# Nanobody variants against a Nitrobacteraceae STAS domain-containing protein

Target, a STAS domain-containing protein from Nitrobacteraceae: MVTTSSALNQTPDRLPQLLDIVQAKDLCDSLIFLIAQGPVRLDASDVERMSTPSAQVMLAAGRAADAAGIDFKIVDASEVFRNGLQDLGLRAEFTKWMV

Starting nanobody (VHH), numbered sequentially along the chain: QVQLVESGGGLVQAGDSLRLSCAASGRTHLLFVSAWFRQAPGKEREFVAAIVGIGESTYYADSVRGRFTISKDNAKNTVNLRMNSLKSEDTAIYYCAADSSARGSPLSNPDRYLYWGQGTQVTVSS

Modelled complex:
């Protein structure tokens, strides 16, 4: 028997090292899937590169999760992830989702 | 457009381990989800495990959780199923499945998946 998607997603989902332009579509698809399953916890510790499109996808996902009442958290964010948000002027926008 | 080929099946003893591989070819960059299903004689095809999306999130049927591990090798375009602590109840034809859509039926529903392999037999003797 397969447990429900909310019960299956107890550990953070790991973000890949590269969140460049070419990964933005795949990232969007993954976040659509995860939000549909329930609470989202993303492990950003491995992120080594982040582009504006990927950051915008993350922002949109966080807002969509909030609108749907789905808990959305980014955990263990790498220095690159944090600095990337800062460089793009998005750090304040992400504060409520980062732990 | 995507072809899936399973390998690694065989006859083993209860308690043994076995590793299945699913080799993908064709337009593999479009795949979003890959999964393993199994079918025992006289039974419906049942979900075993899935690996999903860019983050490679994993999902397991309760009957295999803690014993089986699904993983991807992106360099080889393979999805692997390591099966530990095998039981006679694990005897089945194991099928690799995949799909390109982030949306659809639940992961456990075979209709979720467009692409299927031919299957590989796993037999666990007691």
């Amino acid at each position: 028997m397969v447990t429900t998607s909310s019960a299956l997603n107890q550990t953070p989902d790991r973000l890949p090292q590269l969140l460049d332009i070419v990964q933005a579509k795949d990232l969007c698809d993954s976040l659509i899937f995860l939000i549909a399953q329930g609470p989202v916890r993303l492990d950003a510790s491995d992120v080594e590169r982040m582009s504006t499109p990927s950051a915008q996808v993350m922002l949109a996902a966080g807002r969509a999760a909030d609108a749907a009442g789905i808990d959305f958290k980014i955990v263990d964010a790498s220095e690159v992830f944090r600095n990337g948000l800062q460089d793009l002027g998005l750090r304040a926008e992400f504060t409520k989702w980062m732990v | 457009q995507v072809q899936l080929v399973e390998s690694g099946g065989g006859l083993v003893q209860a308690g043994d381990s076995l590793r299945l591989s699913c080799a993908a070819s064709g337009r593999t960059h479009l795949l979003f989800v890959s999964a393993w299903f199994r079918q025992a004689p006289g039974k419906e095809r049942e979900f075993v495990a899935a690996i999903v999306g860019i983050g490679e999130s994993t999902y397991y049927a309760d009957s295999v959780r803690g014993r089986f591990t699904i993983s991807k090798d992106n360099a080889k375009n393979t999805v692997n199923l390591r099966m530990n602590s095998l039981k006679s109840e694990d005897t089945a034809i194991y099928y690799c499945a995949a799909d390109s859509s982030a949306r659809g039926s639940p992961l456990s529903n075979p209709d979720r998946y467009l692409y299927w392999g031919q299957g590989t037999q796993v037999t666990v003797s007691s």

All structures and effects on binding described here are computed, not measured.

## 1. I54F

I54F ranks far worse than the starting design, which remains the template. Binder Ile54, in CDR2, lies against target Pro16, Gln23, Asp26 and Leu27 and makes a backbone hydrogen bond with Ser30. With phenylalanine there, no reliable pose is predicted. The site may suit a compact, branched side chain better than a broad, rigid ring.

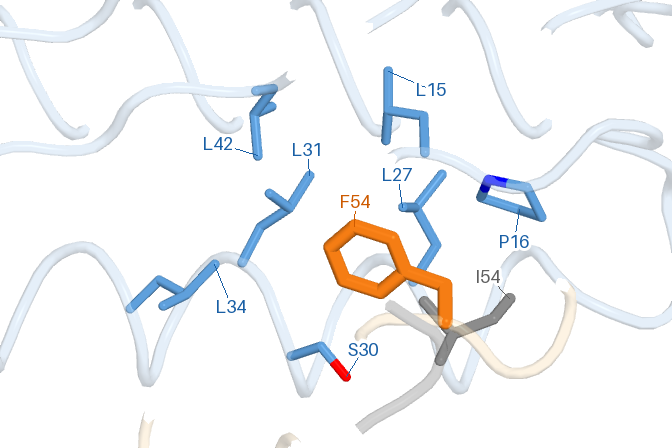
I54F near target Pro16, Leu27 and Ser30, with the old side chain in gray, the new one in orange and target residues in blue. In every panel, a dashed line is a polar contact in that particular model; some don't hold up in repeat predictions, and the text doesn't count them.

## 2. F32M

F32M comes out far behind in the prediction and is dropped. The binder's Phe32, in CDR1, rests on Asp29, Ser30 and Phe33 of a target helix. Methionine is also hydrophobic, yet the variant has no dependable placement on the target. A flexible chain is probably a poor replacement for a flat ring beside target Phe33.

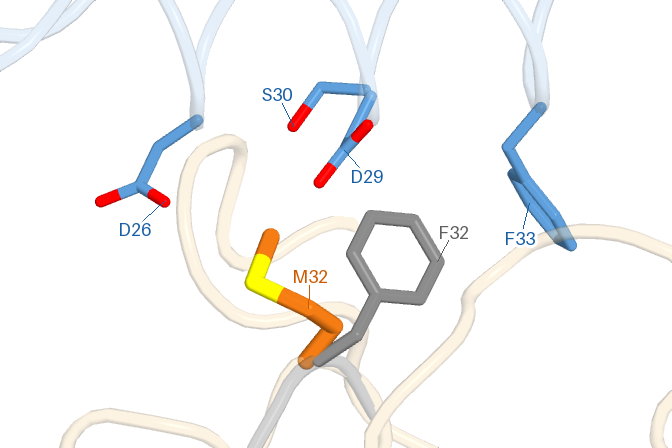
F32M laid onto the template's pose, with target Asp26, Asp29, Ser30 and Phe33.

## 3. Y59P

With Y59P, the design ranks far worse, so the template stands. Binder Tyr59, in CDR2, contacts target Leu8 and Phe33, whereas the proline variant yields no trustworthy complex. Proline removes both the aromatic ring and the backbone NH, so lost packing and a disturbed backbone are each plausible causes.

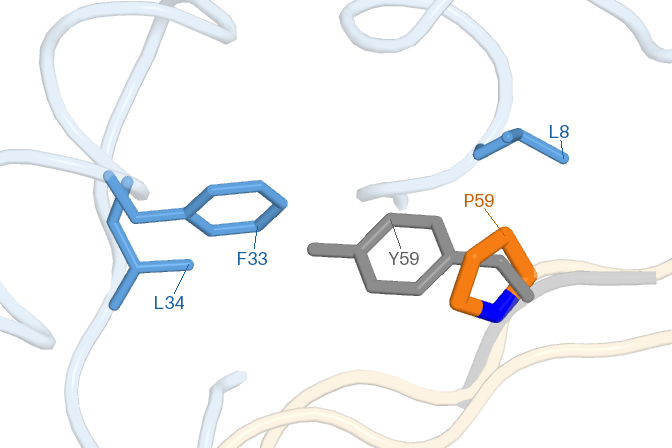
Y59P overlaid on the template's pose, near target Leu8, Phe33 and Leu34.

## 4. F32H/I54L

F32H/I54L falls far behind in the prediction and is not kept. In the template, binder Phe32 covers target Asp29, Ser30 and Phe33, while Ile54 spans Pro16, Gln23, Asp26 and Leu27. Histidine offers a smaller, more polar ring, and leucine moves the branch point of the side chain. Both changes look conservative, but the pose becomes uncertain, and their effects cannot be separated.

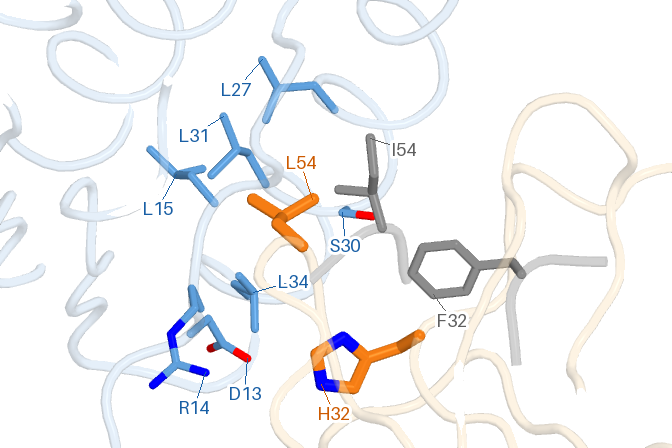
F32H/I54L, with target residues including Leu15, Leu27, Ser30 and Leu34.

## 5. A102P

A102P ranks better and becomes the template. In the binder's CDR3, Ala102 contacts target Asp29; Pro102 keeps that contact and also reaches Ile32. Elsewhere, binder Ile54 loses its contact with target Leu27. The proline ring adds nonpolar surface against the helix and restricts the loop's backbone, which may together explain the predicted gain.

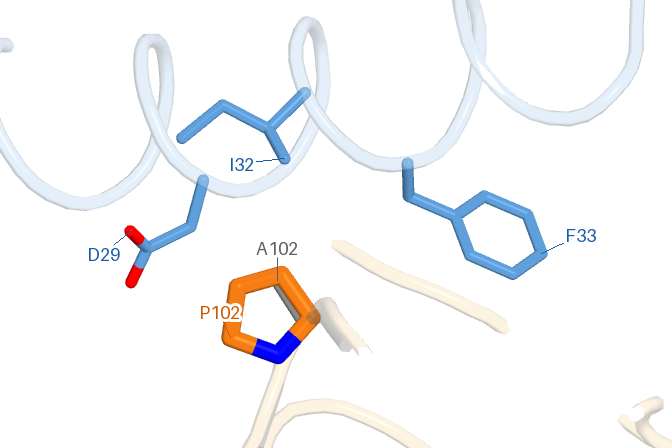
A102P beside target Asp29, Ile32 and Phe33.

## 6. F32V/G53N

F32V/G53N ranks far worse than the Pro102 template and is discarded. Valine removes the binder ring that lies on target Asp29, Ser30 and Phe33. Asparagine adds a side chain in CDR2 where Gly53 only grazes target Ser30. No reliable pose emerges. The result fits a need for phenylalanine at position 32, although losing the glycine could also contribute.

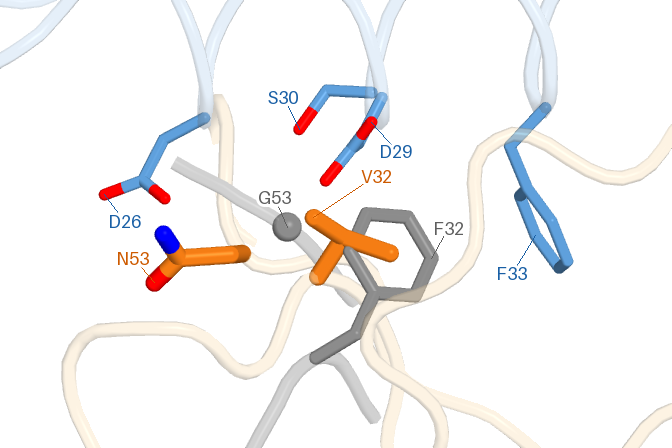
F32V/G53N near target Asp26, Asp29, Ser30 and Phe33.

## 7. V52A

The prediction puts V52A far behind, leaving the template unchanged. Binder Val52, in CDR2, sits against target Phe33, and trimming it to alanine leaves the complex without a credible pose. Its methyl groups probably help enclose Phe33 alongside binder Phe32, Tyr59 and Leu107, so even a small deletion could be costly.

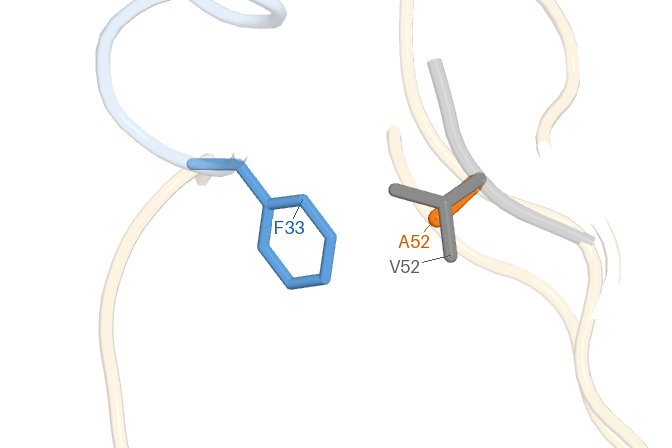
V52A superposed on the template's pose, beside target Phe33.

## 8. I54A/G55S

I54A/G55S also ranks far worse and is set aside. Binder Ile54 here contacts target Pro16, Gln23 and Asp26, with its backbone hydrogen bond to Ser30, while Gly55 merely brushes Arg14 and Ser30. The variant cannot be placed with confidence. Alanine removes much of a well-engaged side chain, a likely cost, but serine's share of the outcome is unknown.

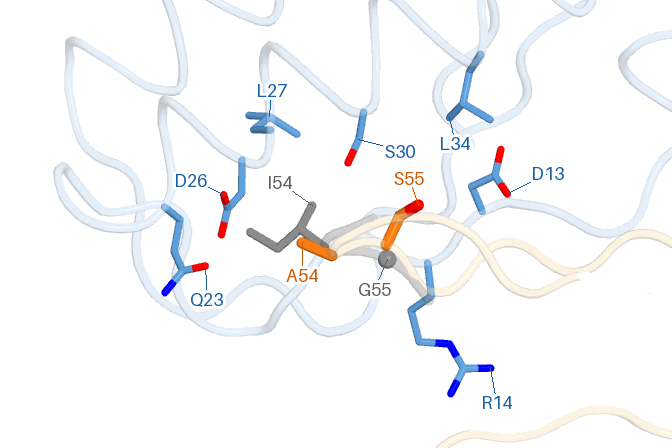
I54A/G55S among target Arg14, Gln23, Asp26, Leu27 and Ser30.

## 9. G55L

G55L comes out far ahead in the prediction and joins Pro102 in the template. Where binder Gly55 only skims target Arg14 and Ser30, Leu55 settles against Asp13 and Leu15 in a target loop. Its neighbor Ile54 shifts contacts, regaining target Leu27 while losing Pro16 and Gln23. Leucine appears to fill space that glycine leaves empty, with Leu15 as a natural hydrophobic partner.

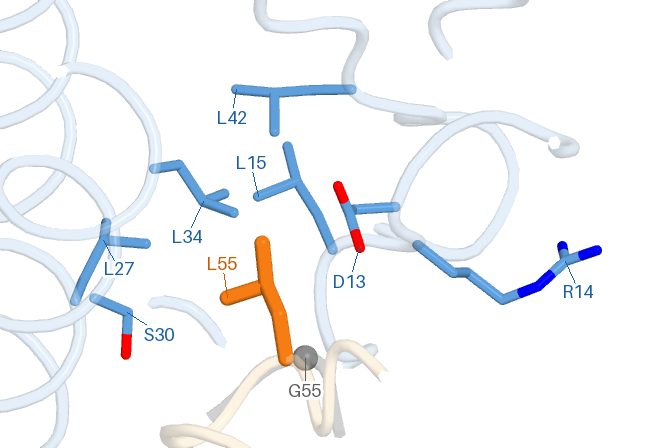
G55L with target Asp13, Arg14, Leu15 and nearby residues.

## 10. L114E

L114E ranks about level with the template and is not carried forward. Neither leucine nor glutamate at this binder CDR3 position keeps a consistent contact with the target. That probably explains why swapping a hydrophobic side chain for a charged one matters so little.

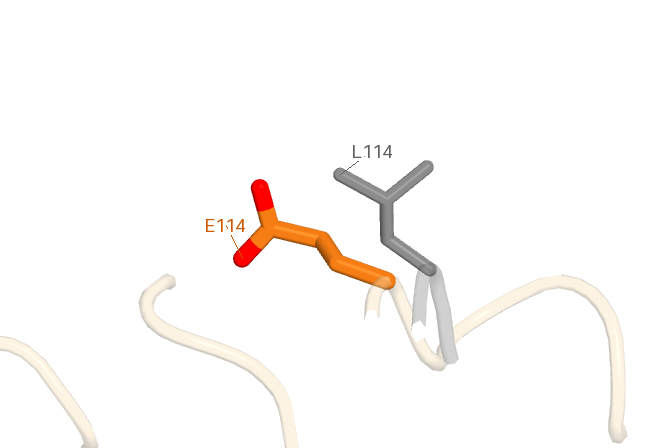
L114E, with no target residue close enough to be drawn.

## 11. L30I/S57N

L30I/S57N ranks better, and both substitutions enter the template. Binder position 30, in CDR1, has no stable target contact before or after. In CDR2, Ser57 hydrogen-bonds to target Asp13, whereas Asn57 makes only glancing contact with Asp13, Phe33 and Leu34. Binder Ile54 recovers target Pro16 and Gln23 and lets go of Leu27.

These contacts do not clearly explain the gain, which comes despite a lost hydrogen bond. Neither substitution can take the credit alone.

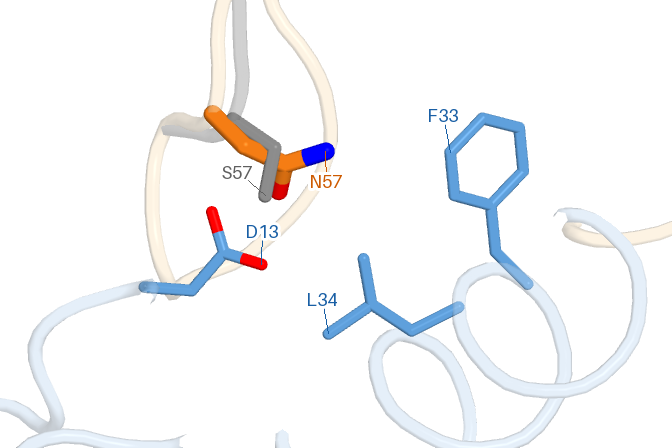
S57N near target Asp13, Phe33 and Leu34.

## 12. R112W

R112W comes out behind in the prediction and is not adopted. Binder Arg112, in CDR3, lightly touches target Phe33, while tryptophan finds no lasting contact. Binder Asn57 gains a hydrogen bond to target Asp13, but the variant still trails. Arginine may help through its long reach, or through a positive charge facing a target patch with several aspartates.

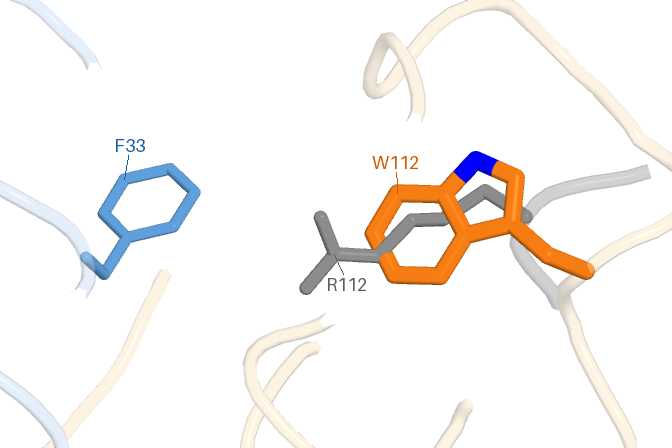
R112W with target Phe33.

## 13. N57F/L107Y

N57F/L107Y ranks far worse, and the template is retained. Binder Phe57 presses on target Asp13, Ser30 and Leu34, where asparagine makes only light contacts. In CDR3, Tyr107 keeps leucine's contact with target Phe33 and adds Gln37, including a backbone hydrogen bond.

However, the pose shifts. Binder Leu55 gains target Pro16 and Tyr59 hydrogen-bonds to Asp13, but Ile54 loses Pro16 and Gln23, and framework Phe47 loses Val2. One or both new rings may displace the binder, so that added local contacts come at the expense of the overall fit.

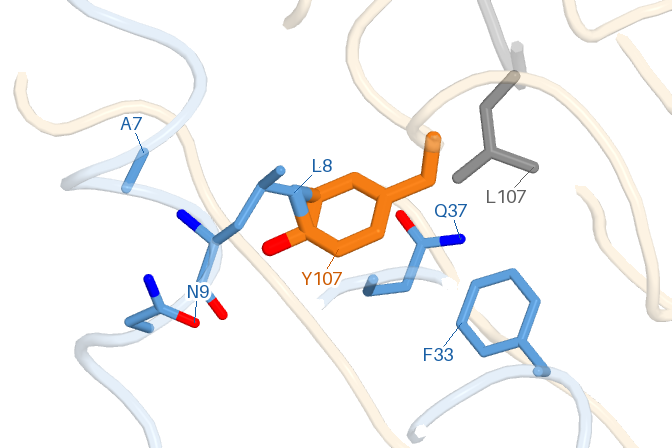
L107Y near target Leu8, Phe33 and Gln37.

## 14. P102Q

P102Q ranks worse, so proline stays. Binder Gln102 contacts target Asp29 and Ile32 just as Pro102 does, while Ile54 loses target Pro16. Reaching Ile32 therefore seems insufficient by itself. Proline's rigidity or its compact, nonpolar shape may be what a flexible, polar glutamine lacks.

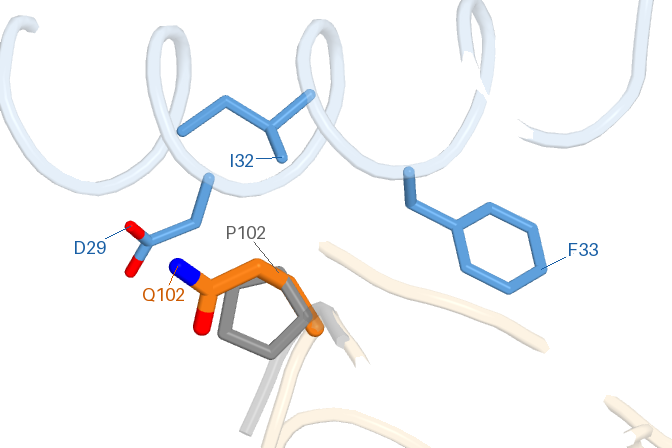
P102Q beside target Asp29, Ile32 and Phe33.

## 15. P102S/S108D

P102S/S108D comes out behind the template in the prediction and is dropped. Binder Ser102 holds on to target Asp29 but not Ile32. In CDR3, Asp108 lies against target Val2, where Ser108 only brushes Met1 and Val2. Binder Ile54 again loses target Pro16. The outcome agrees with a preference for proline at 102, though placing a charge beside valine may carry its own cost.

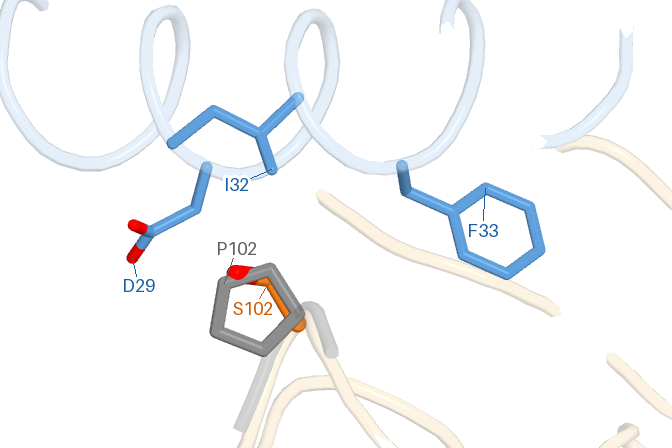
P102S beside target Asp29, Ile32 and Phe33.

## 16. N57S/Y59L

N57S/Y59L ranks far worse and is not kept. Binder Ser57 restores the hydrogen bond to target Asp13. Tyr59, which in this template contacts target Val2 and Phe33, gives way to a leucine that contacts Leu8 instead. Binder Phe47 also loses target Val2, and Arg103 loses Ile32.

Serine is present in earlier, well-placed designs, so suspicion falls mainly on the missing tyrosine ring, as with Y59P. This variant does not isolate that effect.

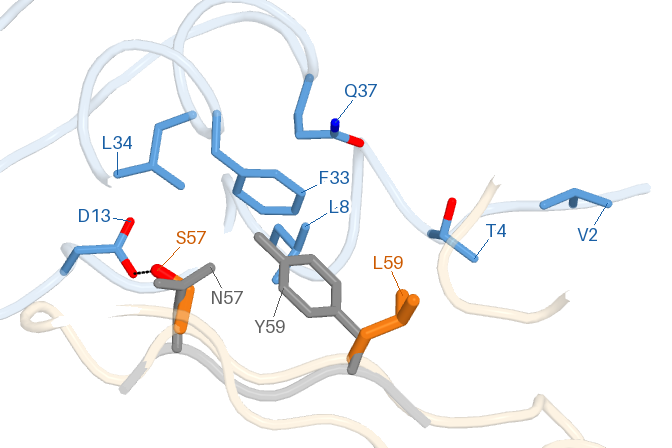
N57S/Y59L with target Val2, Leu8, Asp13 and Phe33.

## 17. R112M

With R112M the design ranks worse, and arginine is retained. Binder Met112 lacks arginine's slight contact with target Phe33, and binder Phe47 and Tyr59 both come away from target Val2. Methionine is long and flexible but uncharged. Taken with R112W, this suggests that arginine's charged end matters, perhaps by supporting the shape of CDR3, although no target salt bridge is seen.

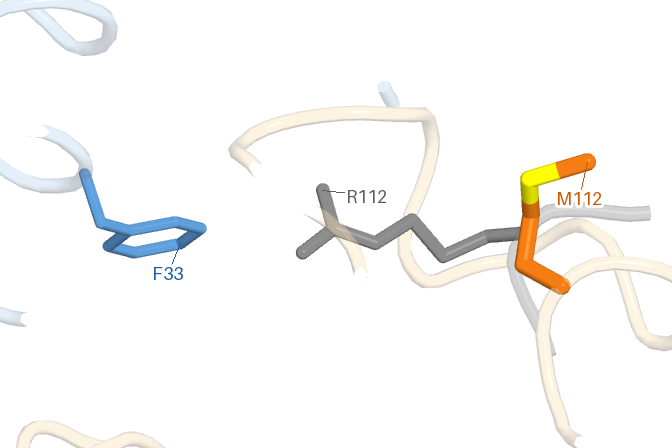
R112M with target Phe33.

## 18. R103D/R112L

R103D/R112L comes out behind in the prediction, leaving the template as it is. In the binder's CDR3, Arg103 lies against target Ile32 and Arg112 grazes Phe33; neither replacement keeps a regular target contact. Binder Phe47 and Tyr59 again lose target Val2. Aspartate is short and brings negative charge toward a helix bearing Asp29, which may be unfavorable. Since other replacements of Arg112 rank worse on their own, the cost of R103D remains uncertain.

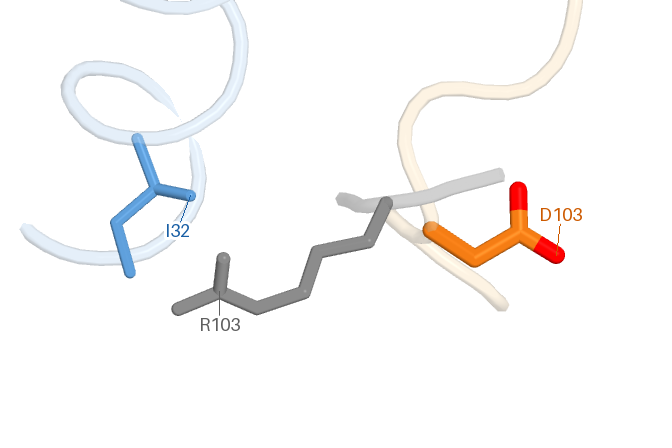
R103D with target Ile32.

## The best design

The best design carries L30I/G55L/S57N/A102P. It ranks far better than the starting nanobody, and its interface is predicted with confidence.

Final sequence: QVQLVESGGGLVQAGDSLRLSCAASGRTHILFVSAWFRQAPGKEREFVAAIVGILENTYYADSVRGRFTISKDNAKNTVNLRMNSLKSEDTAIYYCAADSSPRGSPLSNPDRYLYWGQGTQVTVSS

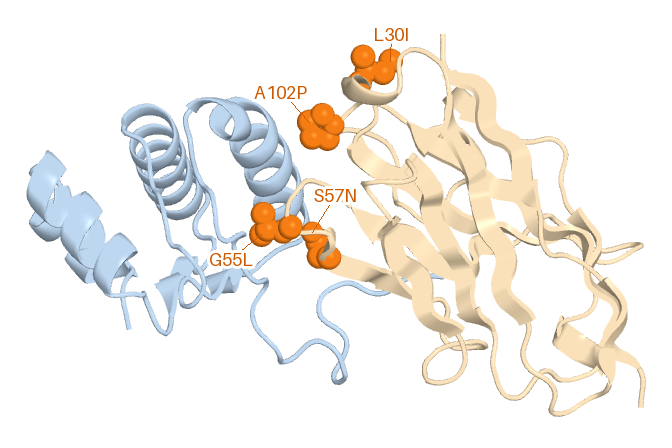
The whole final complex, with the target in pale blue, the binder in pale orange and side chains that differ from the start as orange spheres.

## What this target wants from a binder

The predictions favor a close, largely hydrophobic fit around target Phe33, supplied by binder Phe32, Val52, Tyr59 and Leu107. They favor keeping the aromatic rings at 32 and 59 and the branched side chain at 52. Binder Phe47 and Tyr59 also cover target Val2 in the best design.

In CDR2, isoleucine is preferred at 54, against target Pro16, Gln23 and Asp26, with a backbone hydrogen bond to Ser30. Leucine at 55, against target Asp13 and Leu15, gives the largest predicted gain. Asn57 is favored together with Ile30, though their separate roles are unresolved.

In CDR3, the predictions favor proline at 102 against target Asp29 and Ile32, and arginine at 112 despite its slight contact. Arg103, on target Ile32, is worth keeping on weaker evidence, while position 114 tolerates glutamate.

The predictions argue against shrinking Val52, replacing Phe32, Ile54 or Tyr59 even with similar residues, putting polar side chains at 102, making 112 hydrophobic, or adding rings at 57 and 107 together. Extra contacts or hydrogen bonds do not by themselves ensure better predicted binding.